The binder covers a face of the PTS transporter subunit EIIB from Mycoplasma phocimorsus that is built mainly from β-strands, with short loops and a helix at its edge. Nonpolar side chains lie there among polar and positively charged ones.

The target sequence, which may be a single domain of the protein, is: MLKKAPKKSKKINNNISIKINKLIENLGSKQNISFAEANMSRIKIGVYDINLVNIDAIQKEKRISGIMKQSSCVTLIVGRDSTLIQQKINEVISEQ

The starting design, an 86-residue minibinder, is: GEEEELLRYIFEEGLDEFADAEFIFHKDAYDEIKAFLKDVIYEEWEERGSPDEEIDEDRVDKYVDILFRWLKSGDKNVYRLFRELQ

Computed backbone of the complex, before any changes:
């Protein structure tokens, strides 16, 4: 009787549907990002030039439920991944 | 009461945040957008010093539904629609 128990704790699913490098490119590169701030289900991303943001490309990301575009920032409605996405963006822009 | 007055103020203040924004929704994400609107209301409730009265969940759901229908309509002037519903 040496059968493995069929129990397996599922790890947190890190199959990230949002590729951070592609998102940063669509925000106008890391040089266009002034800040990223997560709050509950959304991430507010400040940008220096809103015209460099490719909204159509960002909108195609399935995990982004909505986009709020303003004159100097975009807010992405991403649900529970907001903090993880903010941290990854801040890691990239702080490497300068 | 004070709960209703604060909720009304939060709803109007949340509209200020949206006043100069363009919203783009994924059409299959209605539940996620409603959850976002609810999060905005609760966040403002906490930041404004939560009165001793508990928030009325049914009233919050009503405001979320009104705001969602309004955003779905594509009308960028949120104040007109909100005032017509009052």

Binder residues 22 to 26 run alongside target residues 65 to 69, joined to them by backbone hydrogen bonds. The binder's second helix lies across target S65, I77 and N39 to R42, while its first helix reaches target M68.

All complexes described here are models, and every binding outcome is a prediction drawn from them, not a measurement. Each trial makes substitutions in the template, the best design so far, and is compared with it.

## Trial 1: positions 20 and 43

D20→T + E43→L gives a predicted loss. In the template, binder D20 only grazes target K69, whereas E43 hydrogen-bonds to target N39 and forms a salt bridge with R42. Leucine can do neither, a plausible cost, but the variant cannot be placed reliably on the target and either substitution could be responsible.

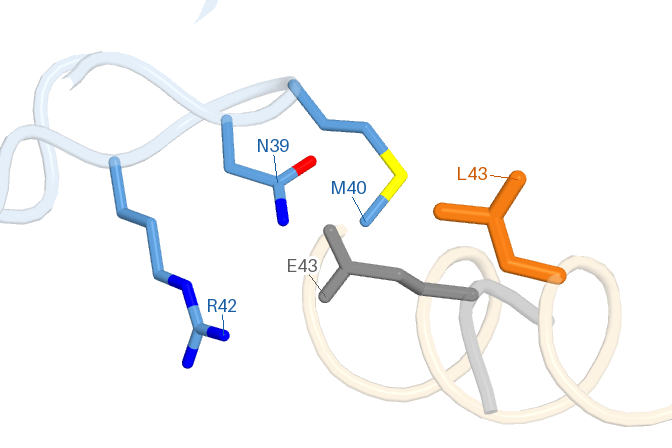
E43→L beside target N39, M40 and R42, with the old side chain gray, the new one orange and target residues blue. Dashes in these pictures mark polar contacts in a single prediction; the text follows the consensus of the predictions, so the two can differ.

## Trial 2: positions 22 and 23

With E22→R + F23→V, the predicted loss is large. Binder E22 pairs through its backbone with target K69, and F23 rests against target M68. Arginine brings a positive charge near the lysine, and valine offers the methionine less surface. Both are possible causes, since no dependable pose emerges.

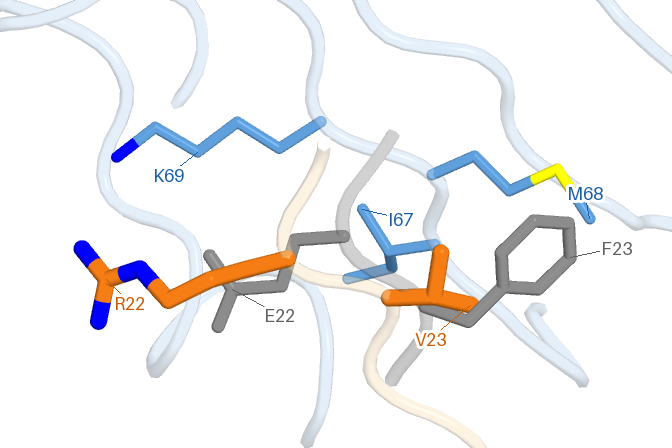
E22→R + F23→V with target I67, M68 and K69.

## Trial 3: positions 22 and 32

A predicted loss follows E22→D + E32→Y. Aspartate keeps the charge near target K69 but generally suits β-strands less well, while tyrosine puts a bulky ring where binder E32 meets target S65. The new contacts are uncertain.

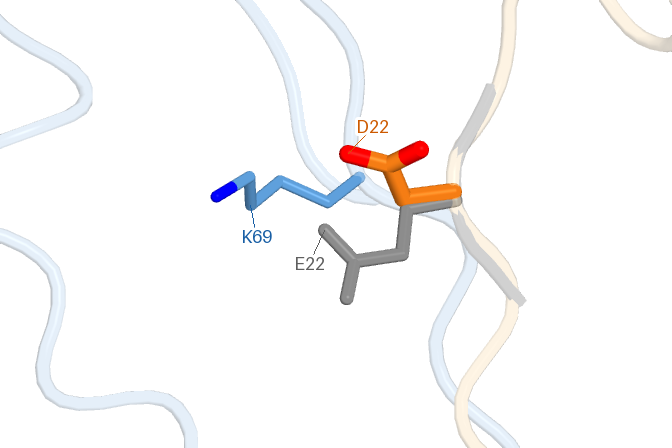
E22→D next to target K69.

## Trial 4: positions 22 and 32

E22→I + E32→M also ends in a predicted loss, with no trustworthy pose. Nonpolar side chains replace the binder's glutamates beside target K69 and S65. Isoleucine favors strands, so that preference alone appears insufficient to carry this pair.

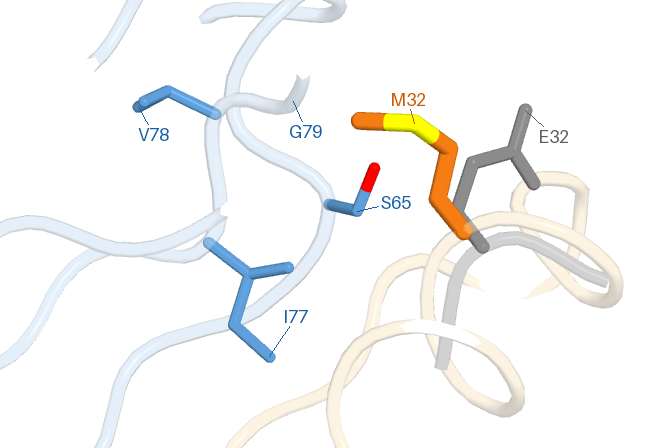
E32→M with target S65, I77, V78 and G79.

## Trial 5: position 22

On its own, E22→Y produces a predicted loss. Tyrosine could in principle keep the backbone pairing with target K69, yet the binding mode becomes uncertain. The side chain therefore matters, perhaps through added bulk or lost charge.

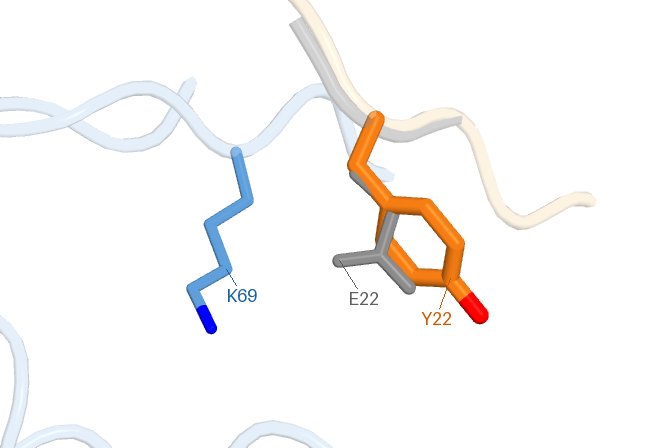
E22→Y next to target K69.

## Trial 6: positions 22 and 43

For E22→D + E43→N, the result is a predicted loss. The binder's side chain near target K69 is shortened, and neutral asparagine cannot reproduce the salt bridge to target R42. Without a reliable complex, neither can be singled out.

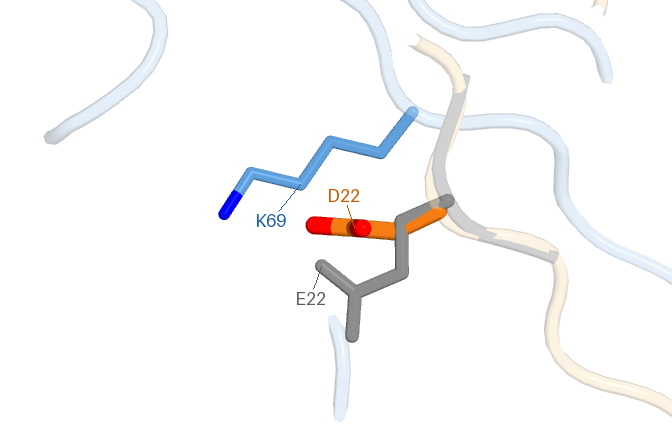
E22→D beside target K69.

## Trial 7: position 36

F36→W brings a predicted loss. Binder F36 projects from the second helix onto target R42 and I77. The larger indole ring may not fit that space, although the model is too uncertain to show a clash.

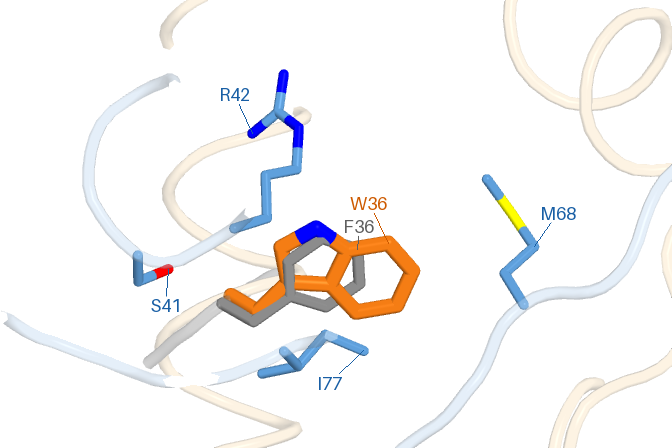
F36→W among target S41, R42, M68 and I77.

## Trial 8: positions 32 and 43

E32→K + E43→K leaves predicted binding about unchanged, and the template stays. Neither lysine keeps a steady hold on the target, and the binder shifts. Its A21, A29 and F36 lose their contacts with target Q70, S65 and R42, respectively. Instead, binder E2 and L6 lie against target I77, and E5 hydrogen-bonds to S41. The tie thus describes a different arrangement and does not show that the original one tolerates lysines.

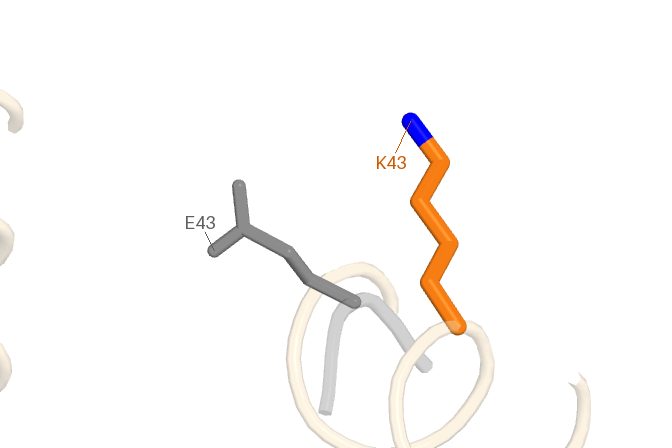
E43→K, with the old binder laid onto the new pose and no target residue near enough to draw.

## Trial 9: positions 23 and 33

The pair F23→P + I33→L yields a predicted loss and no well-defined complex. Proline removes the ring against target M68 and, lacking an amide hydrogen, may distort the binder's strand. Leucine reshapes a side chain that touches target S65 and I77.

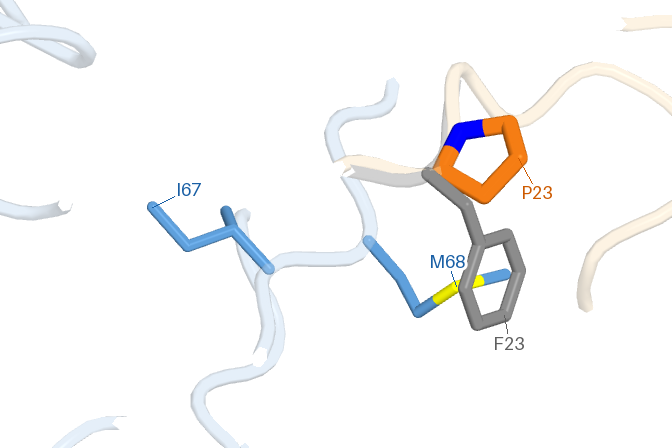
F23→P with target I67 and M68.

## Trial 10: positions 25 and 36

F25→Y + F36→N registers as a predicted loss. Binder F25 only skims target Q59, S65 and G66, whereas F36 sits firmly on R42 and I77. Trading that ring for a small polar amide is the likelier cause, though the pose is unresolved.

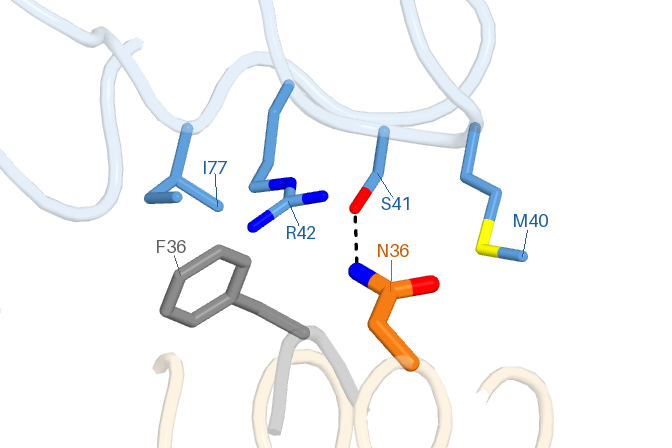
F36→N with target M40, S41, R42 and I77.

## Trial 11: position 24

I24→Y gives a predicted gain and becomes the template. Binder I24 lies against target Q59 and pairs through its backbone with I67. Tyrosine retains both interactions and also packs against target I55, I67 and K69. Its ring probably covers nonpolar surface, including the hydrocarbon stem of the lysine, that isoleucine cannot reach.

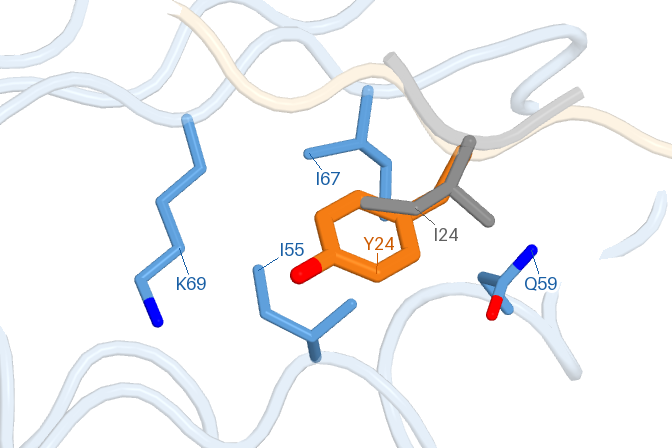
I24→Y among target I55, Q59, I67 and K69.

## Trial 12: positions 22 and 84

E22→T + E84→L leads to a predicted loss. Threonine preserves the backbone pairing with target K69, and binder position 84 has no lasting target contact in either form. Binder H26 gives up packing on target Q59 and gains a backbone hydrogen bond with S65, while binder L85 meets Q59. These exchanges do not clearly explain the loss.

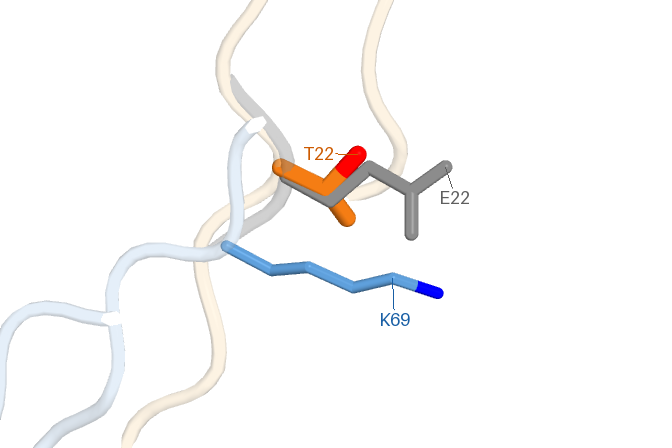
E22→T next to target K69.

## Trial 13: position 18

A large predicted loss accompanies F18→T. Binder F18 reaches from the first helix onto target M68, and aromatic rings pair well with methionine's polarizable sulfur. Small, polar threonine probably cannot replace that packing and is also less suited to a helix. No convincing pose remains.

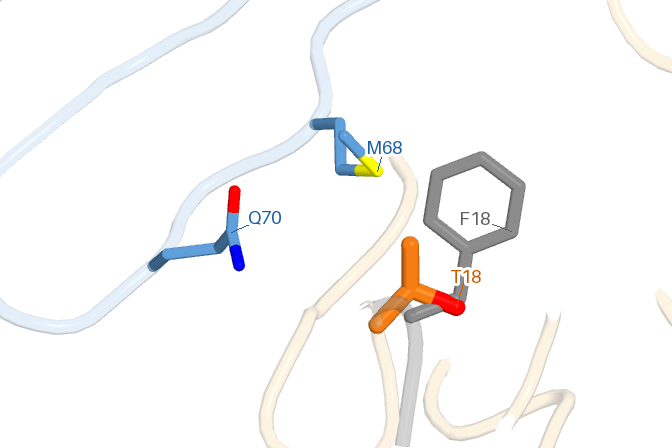
F18→T with target M68 and Q70.

## Trial 14: positions 20 and 22

D20→S + E22→T comes out as a predicted loss. Serine brushes target K69 and Q70 as aspartate does, and threonine keeps the strand pairing. Binder F36 gains contact with target M68, while H26 stops packing on Q59. Removing both negative charges near K69 may weaken attraction, but the contacts do not settle this.

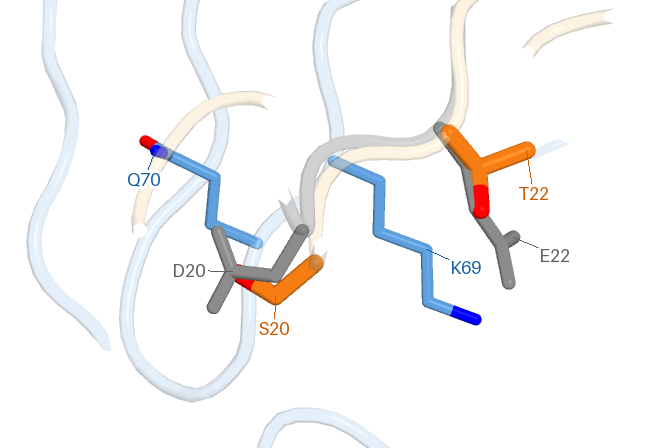
D20→S + E22→T beside target K69 and Q70.

## Trial 15: positions 29 and 31

Predicted binding holds roughly level with A29→K + D31→A, which is not carried forward. Binder K29 keeps alanine's contact with target S65 and adds a hydrogen bond to the backbone of K62, while position 31 stays off the interface. Binder H26 loses both its hydrogen bond to target Q59 and its packing there, possibly cancelling the benefit.

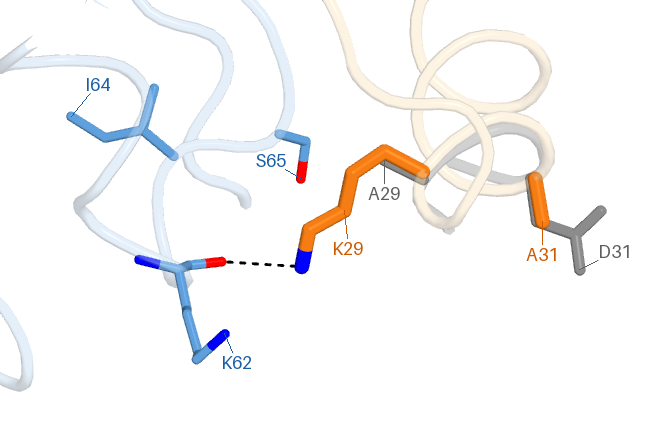
A29→K + D31→A with target K62, I64 and S65.

## Trial 16: positions 14 and 23

G14→L + F23→I delivers a predicted gain, and both enter the template. Binder position 14 has no steady target contact before or after, but leucine may stabilize the first helix better than glycine. I23 touches target I67 and M68 only lightly, where F23 lay against M68. Meanwhile binder F36 gains M68 and V40 gains R42, though H26 loses its packing on Q59. The second helix may settle better, but neither substitution can be credited alone.

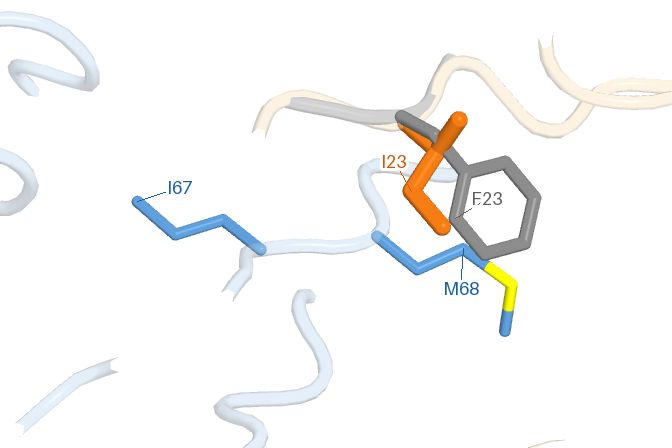
F23→I with target I67 and M68.

## Trial 17: positions 22 and 25

E22→T + F25→Y makes a predicted gain and is kept. Binder T22 still pairs with target K69, and Y25 is as marginal as F25 against Q59, S65 and G66, so the contacts offer no explanation. Both substitutions appear earlier in losing pairs, which suggests that their effects depend on the accompanying changes.

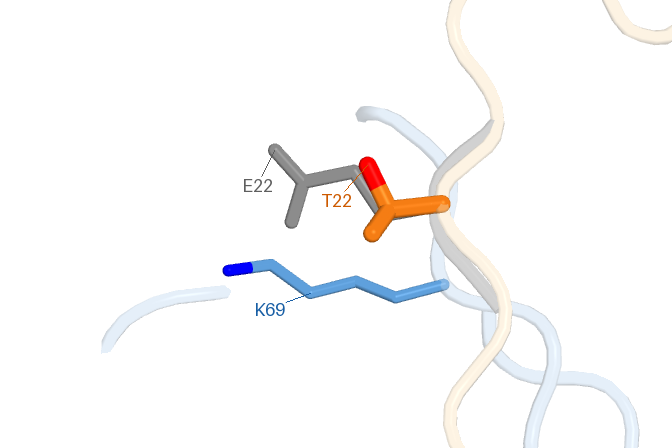
E22→T beside target K69.

## The resulting design

The best design overall carries G14→L + E22→T + F23→I + I24→Y + F25→Y. It shows a large predicted gain over the start, with a confidently modeled interface.

Its sequence is: GEEEELLRYIFEELLDEFADATIYYHKDAYDEIKAFLKDVIYEEWEERGSPDEEIDEDRVDKYVDILFRWLKSGDKNVYRLFRELQ

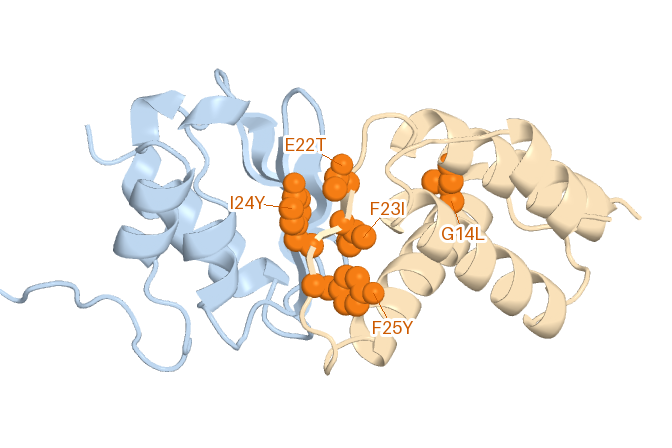
The final complex, with the target pale blue, the binder pale orange and side chains that differ from the start as orange spheres.

The predictions favor a binder strand that pairs with the backbone of target I67 and K69, with tyrosine at position 24 reaching I55 and K69. They also favor nonpolar cover for target M68, supplied here by binder F18, A21, I23, F36 and L71. Phenylalanine is preferred at 18 and 36, the latter also covering target R42 and, together with binder I33, target I77.

Polar contacts border this core. Binder D20 hydrogen-bonds to target Q70 and S71, H26 to the backbone of Q59, and D39 to S41, while E43 engages N39 and R42. Keeping the acids at 20 and 43 is consistent with the predictions, although neither is tested alone. Position 22 accepts glutamate or, in some contexts, threonine.

The predictions argue against threonine at 18, tyrosine at 22 and tryptophan at 36. Less directly, because the evidence comes from paired substitutions, they discourage arginine, aspartate or isoleucine at 22, valine or proline at 23, and asparagine at 36.